# Mutating a nanobody against a loach cystatin-B-like protein

The target is a cystatin-B-like protein from the loach Misgurnus anguillicaudatus.

Target sequence: MASNWSSEKEATPEIQEICNRMKPFAEGSVGLTFSVFIAKQYIFQFNEDTHKMKYSIRVQGQDYYIHLEVAKSPVEELKFINCLLPRTADDPLPHF

Starting nanobody: DVQLVESGGGLVQAGGSLGLSCAASGTIYNPEAMGWYRQAPGKQREMVATSFSNGRIIYADSAKGRFTISRDNAKNTVYLQMNSLKPEDTAVYYCNYAYQLRGGPQPFYWGQGTQVTVSS

Backbone model:
């Protein structure tokens, strides 16, 4: 059975804040600097046993989209997982 | 490992044209995207054009209508035809191969760059 990921949701200010905190890690991972970094949509998965949250976020850049993968747990507040670029608006958000 | 080598850079007058190519050496597995980025003096590296494996192409606004990306999959080579060049196009041009692998960090390869200088 596939993972229990949510449907796509529109970004909230809380999701944008996650993106802002992860931005330097994303930039470092690909060797780029993002002048535009606006959260658009996301999906999430919550593990009831570990209380671990995973976010897969569509971020709008200047000329392309970025898929940002972030995890959160009770012990480690936020952790950068991966940055996928370039993407288009039509590319589905990855499960991970 | 993968090494990307750009060629075709040089000095050209404003209004002129220049063709860039990028050849990959080593083991190349089907990249999700082949693209061109550029970095002008004192500026950050920015995307110019990207060709996706599914045939989709995106261009930066600064390149639309003047630049054309194309690829030769048999040669693992990506090209950038630059027309109507302006002094603002002066930069080091880098090719980029991006892979999408499930689970874990995505490989993201840069070439060494080729200088393009557009004189007024």
């Amino acid at each position: 059975m596939a993972s229990n990921w949510s449907s796509e949701k529109e970004a909230t200010p809380e999701i944008q804040e996650i993106c802002n905190r992860m931005k330097p890690f994303a930039e470092g991972s690909v060797g780029l600097t993002f002048s535009v970094f606006i959260a658009k949509q996301y999906i999430f998965q919550f593990n009831e046993d570990t209380h671990k949250m995973k976010y897969s976020i569509r971020v709008q850049g200047q000329d392309y989209y970025i898929h940002l993968e972030v995890a959160k747990s009770p012990v480690e507040e936020l952790k950068f997982i991966n940055c996928l670029l370039p993407r288009t608006a039509d590319d589905p958000l990855p499960h991970f | 490992d993968v090494q990307l080598v750009e060629s075709g850079g040089g000095l050209v007058q404003a209004g002129g044209s220049l063709g860039l190519s990028c050849a990959a050496s080593g083991t190349i597995y089907n990249p999700e995207a082949m693209g061109w980025y550029r970095q002008a003096p004192g500026k950050q590296r920015e995307m110019v054009a990207t060709s996706f494996s599914n045939g989709r192409i995106i261009y930066a606004d600064s390149a639309k209508g003047r630049f054309t990306i194309s690829r030769d999959n048999a040669k693992n080579t990506v090209y950038l035809q630059m027309n109507s060049l302006k002094p603002e196009d002066t930069a080091v041009y880098y090719c980029n191969y991006a892979y999408q692998l499930r689970g874990g960090p995505q490989p993201f390869y840069w070439g060494q760059g080729t200088q393009v200088t557009v004189s007024s």

The site combines a helix end and its following loop (target S29 to S35), a loop carrying D63 and Y64, and a strand that runs from F80 into the L85 to T88 loop. The nanobody meets it with CDR2, CDR3 and its framework. Numbering is sequential along each chain and follows no antibody scheme.

Every structure and effect on binding here is computed rather than measured. Each mutant is made from the best binder so far, the template, and compared with it.

## T50P

Of the template and the T50P mutant, the better predicted binder is the template, by far. T50 in CDR2 rests against target P86, whereas the mutant cannot be placed reliably on the target. Proline lacks a backbone NH and may distort this part of the nanobody.

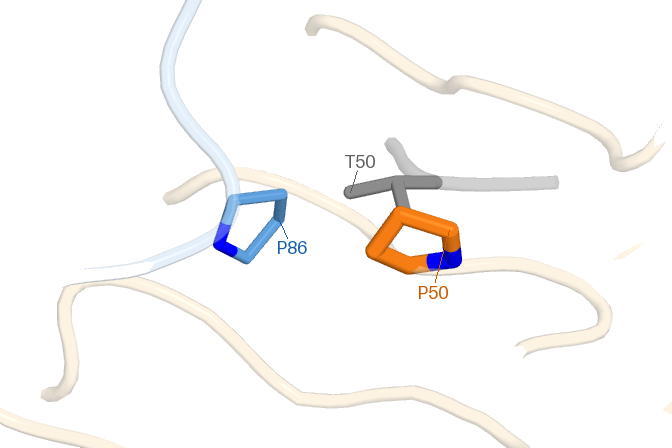
T50P beside target P86, with the old side chain gray, the new one orange and the target blue. In every panel, a dashed line is a polar contact in that particular model; the discussion ignores those that don't recur across predictions.

## I58T

Predicted affinity after I58T stands far below the template's. I58 in CDR2 only grazes target D63, Y64, P86 and T88, yet with threonine no convincing complex emerges. Its hydrophobic bulk may matter more than those light contacts suggest.

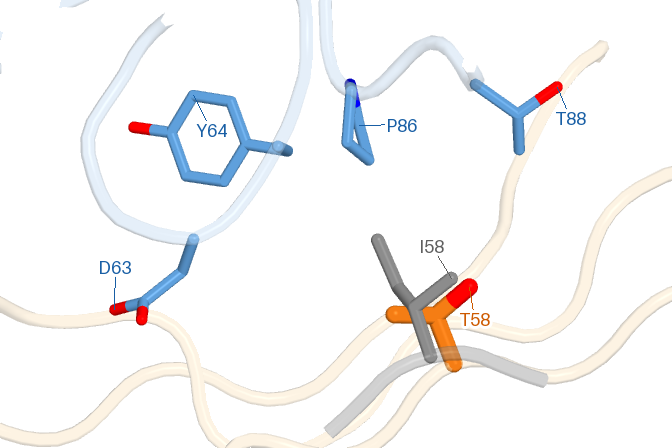
I58T with target D63, Y64, P86 and T88.

## F108M

For the F108M mutant, modelled binding strength shrinks. F108 in CDR3 lies against target V30 and L85. Methionine reaches both, but binder W110 loses its hydrogen bond to the V30 backbone, so the ring may help hold the neighbouring framework in place.

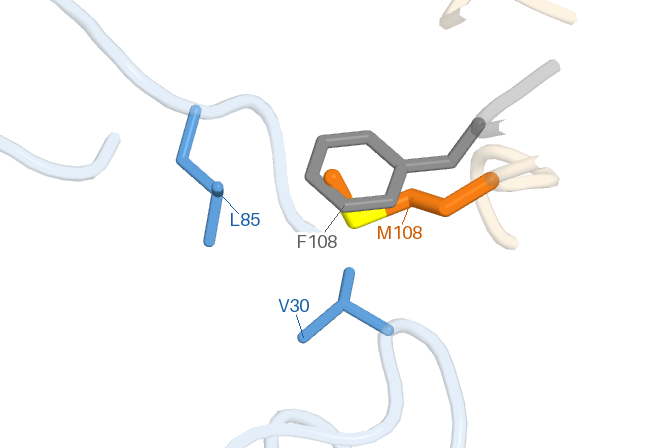
F108M with target V30 and L85.

## Q106M

Q106M is expected to weaken the complex. Either side chain at this CDR3 position sits against target L84, and in the mutant binder Q100 joins it there. These contacts do not explain the loss.

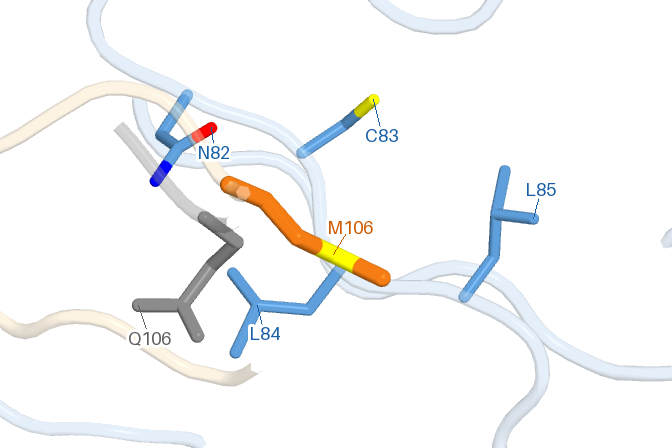
Q106M alongside target N82, C83, L84 and L85.

## F108S

Against the template, the computed outcome for F108S is a large loss. Serine gives up the ring's contacts with target V30 and L85 and finds no lasting replacement. Binder W110 also lets go of the target's V30 backbone and L32, so the damage appears to spread along the hydrophobic patch.

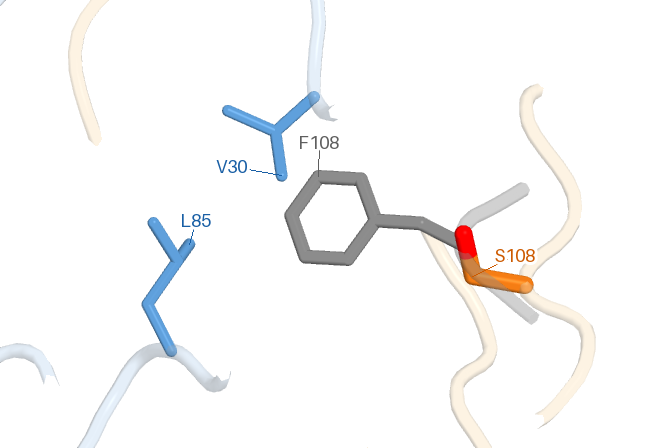
F108S with target V30 and L85.

## R56Y

Between the template and R56Y, the prediction strongly favors the template. R56 in CDR2 leans on target T88, hydrogen-bonds to it and forms a salt bridge with target D90. The mutant has no dependable binding geometry, perhaps because tyrosine supplies neither the charge nor the flexible reach.

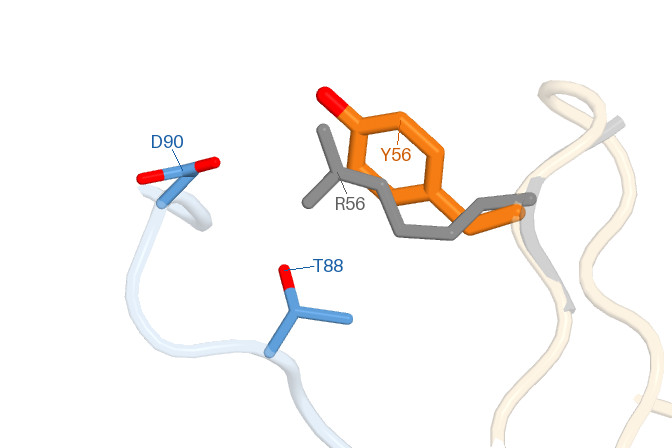
R56Y laid onto the earlier design's pose, with target T88 and D90.

## F108P

Modelled affinity after F108P falls below the template's. Proline keeps target V30 but trades L85 for S29, and the nanobody shifts. Binder L101 moves onto target V30 and L85, while binder M47, G104 and Q106 lose their holds on target D63, N82 and L84, respectively. The rearrangement seems to compensate only partly.

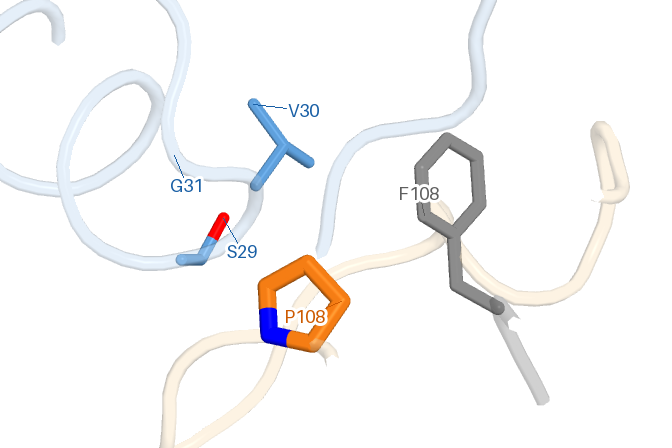
F108P with target S29, V30 and G31, the old binder laid onto the new pose.

## F108G

With F108G, predicted binding weakens. Glycine has no side chain to offer target V30 and L85, and the nanobody shifts again. Binder P105, P107 and I58 settle against target V30, S29 and T88, respectively, while binder M47, F52 and G104 lose their contacts with target D63, T88 and N82. This repacking may be why glycine costs less than serine.

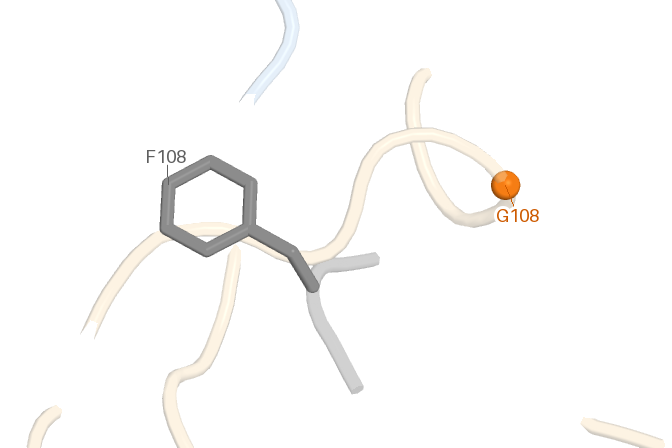
F108G, the old binder laid onto the new pose, with no target residue near enough to draw.

## I58V

I58V is expected to weaken the complex greatly. Isoleucine brushes target D63, Y64, P86 and T88, and valine retains only a glancing contact with D63. Shorter reach may contribute, though such faint contacts hardly account for so large an effect.

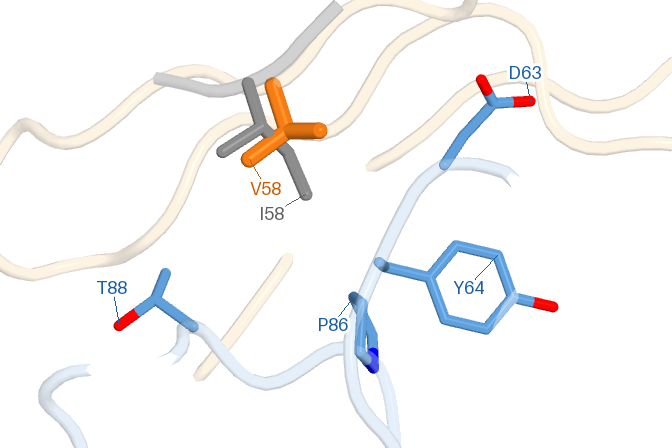
I58V with target D63, Y64, P86 and T88.

## F108Q

Relative to the template, F108Q comes out as a predicted loss. Glutamine stays against target V30 and exchanges the ring's packing with target L85 for a hydrogen bond to that residue's backbone. The polar contact apparently does not repay the lost nonpolar surface.

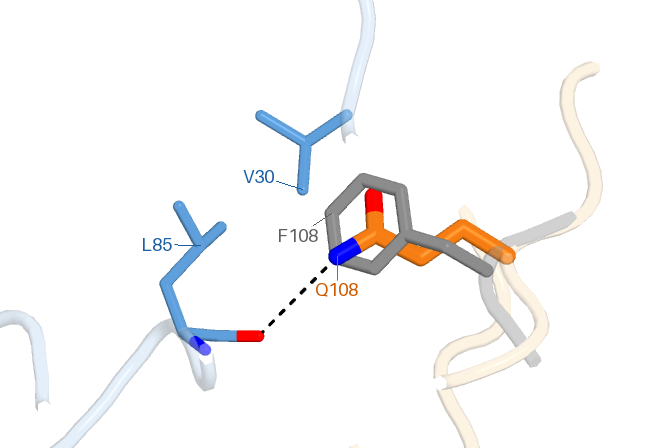
F108Q with target V30 and L85.

## F108Y

Of the template and the F108Y mutant, the better predicted binder is the mutant. Tyrosine preserves the ring's contacts with target V30 and L85 and adds hydrogen bonds to the backbone of target C83 and L85, although binder R56 no longer rests on target T88. The likely advantage is a hydroxyl that satisfies backbone groups while the ring still covers the patch. F108Y is carried forward in the template.

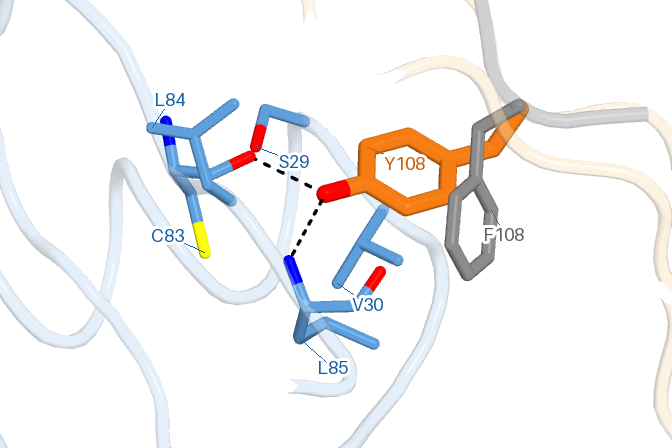
F108Y among target S29, V30, C83, L84 and L85.

## I58V on the F108Y template

Computed affinity after I58V stands below that of the new template. Here isoleucine skims target P86 and T88, whereas valine sits firmly against T88. Binder Q44 also gains packing and a hydrogen bond to the backbone at target S35. The added contacts leave the loss unexplained.

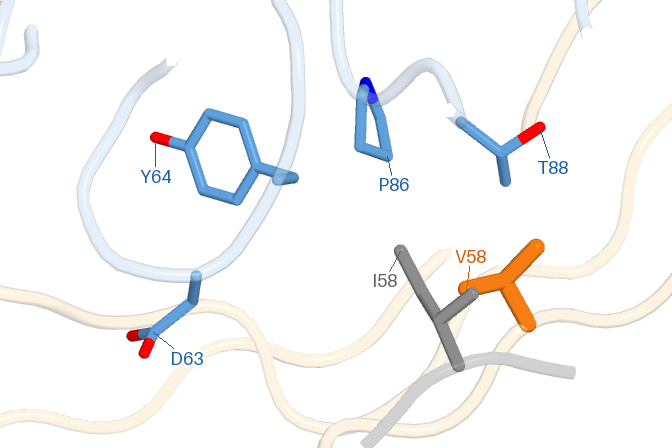
I58V in the F108Y template, with target D63, Y64, P86 and T88.

## Q106L

For Q106L, modelled binding strength drops sharply. In this template Q106 lies against target L84 and makes a backbone hydrogen bond with target N82. Leucine keeps the packing but loses the bond, while binder R56 returns to target T88. Since methionine also lost ground, glutamine may support the CDR3 conformation better than a hydrophobic residue does.

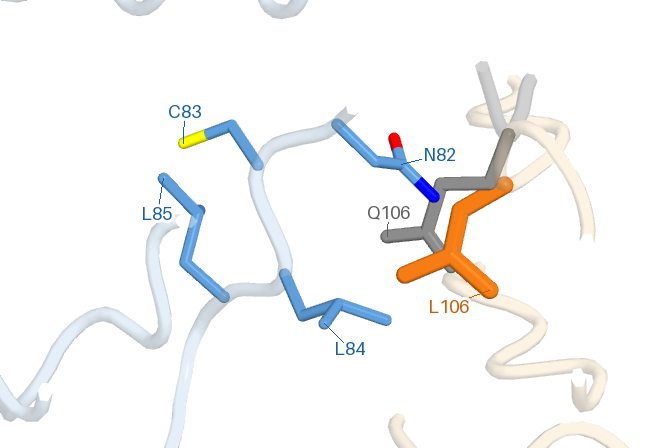
Q106L alongside target N82, C83, L84 and L85.

## Y108K

Y108K is expected to weaken the complex severely. Lysine finds no stable partner, forfeiting tyrosine's packing with target V30 and L85 and its bonds to the C83 and L85 backbone. Binder Q106 also loses its bond to target N82. A flexible, charged side chain probably suits this largely nonpolar patch poorly.

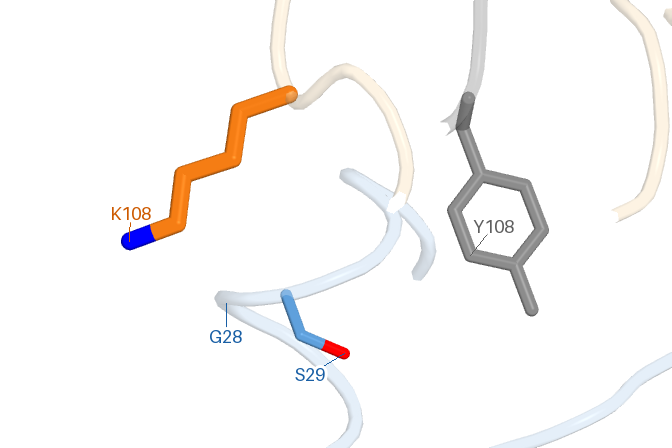
Y108K with target G28 and S29, the old binder laid onto the new pose.

## A33N

The computed outcome for A33N, set against the template, is a gain. A33 in CDR1 has no persistent contact with the target, whereas asparagine hydrogen-bonds to the backbone of target L85. The small amide seems to have the reach to engage the same stretch as binder Y108. The template becomes A33N+F108Y.

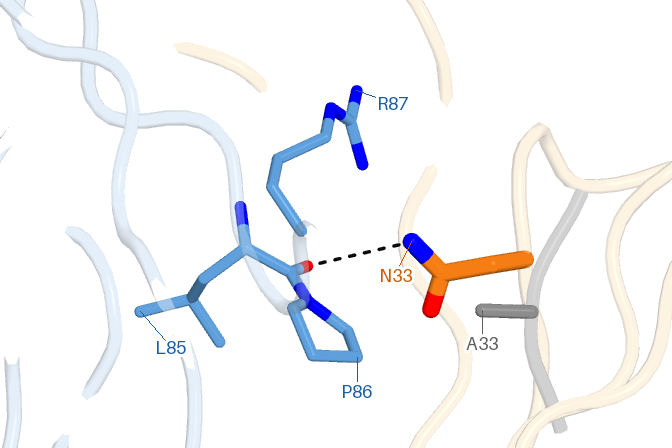
A33N beside target L85, P86 and R87.

## I58L

Between the template and I58L, neither is clearly the better predicted binder. The side chain's contact moves from target P86 to Y64. Binder M47 and A60 pick up target D63 and binder F52 picks up target T88, while binder Q44 loses its hydrogen bond to target S35. These exchanges appear to cancel, and the template keeps isoleucine.

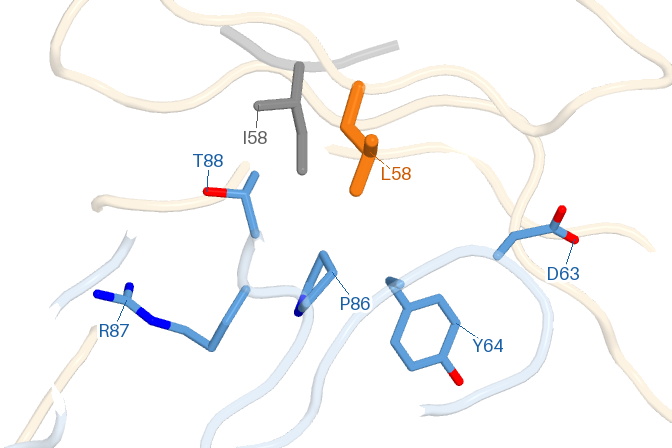
I58L with target D63, Y64, P86, R87 and T88.

## N33F

Predicted affinity after N33F lies far below the template's. Phenylalanine lies against target L85 and P86 but sacrifices the hydrogen bond to the L85 backbone. Binder M47 gains contact with target D63, and binder R56 ends up near the similarly charged target R87. The missing bond and the repulsion plausibly outweigh the added packing.

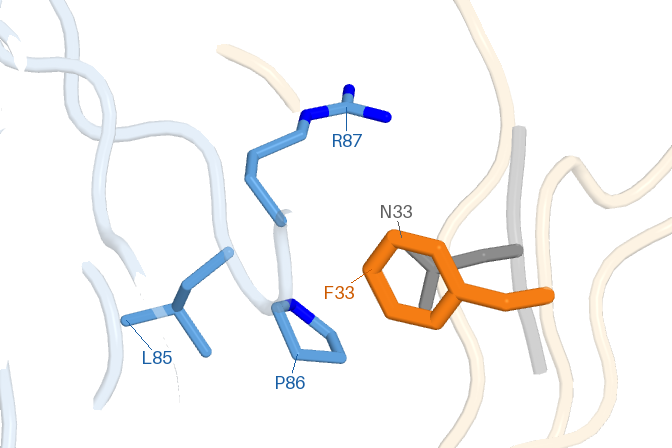
N33F beside target L85, P86 and R87.

## A33N+F108Y and what the target wants

The best design overall is A33N+F108Y, with a confidently modelled interface and far better predicted binding than the starting nanobody.

Final sequence: DVQLVESGGGLVQAGGSLGLSCAASGTIYNPENMGWYRQAPGKQREMVATSFSNGRIIYADSAKGRFTISRDNAKNTVYLQMNSLKPEDTAVYYCNYAYQLRGGPQPYYWGQGTQVTVSS

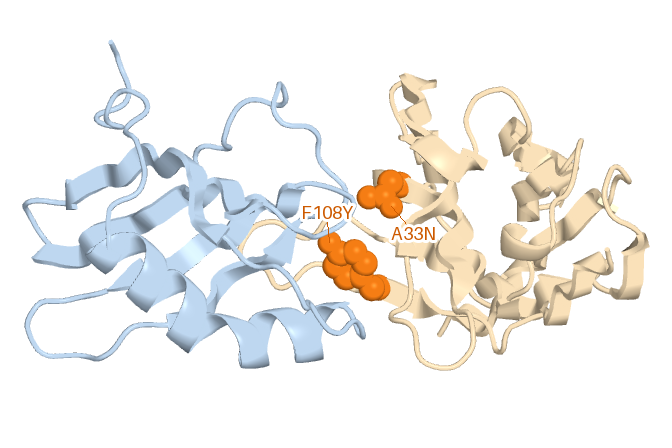
The whole final complex, target pale blue and binder pale orange, with the A33N and F108Y side chains as orange spheres.

The predictions favor a binder that covers the target's hydrophobic V30, L32 and L85 while hydrogen-bonding to the nearby backbone. Tyrosine at binder position 108 does both jobs, as does the neighbouring W110, and asparagine at 33 adds a bond to the target L85 backbone. Every nonaromatic residue tried at 108 lowers predicted affinity, as does a bulky ring at 33.

Elsewhere in the binder, the models prefer glutamine at 106, beside target N82 and L84, over methionine or leucine. Position 58 does best with isoleucine or leucine, and the smaller valine and threonine are best avoided. T50 against target P86 and R56, which pairs with target D91 in the final complex, also look worth keeping, though each faces only a single, drastic substitution here. Overall, the predictions favor adding hydrogen bonds to the target backbone while preserving the existing packing, and they disfavor trading either one for the other.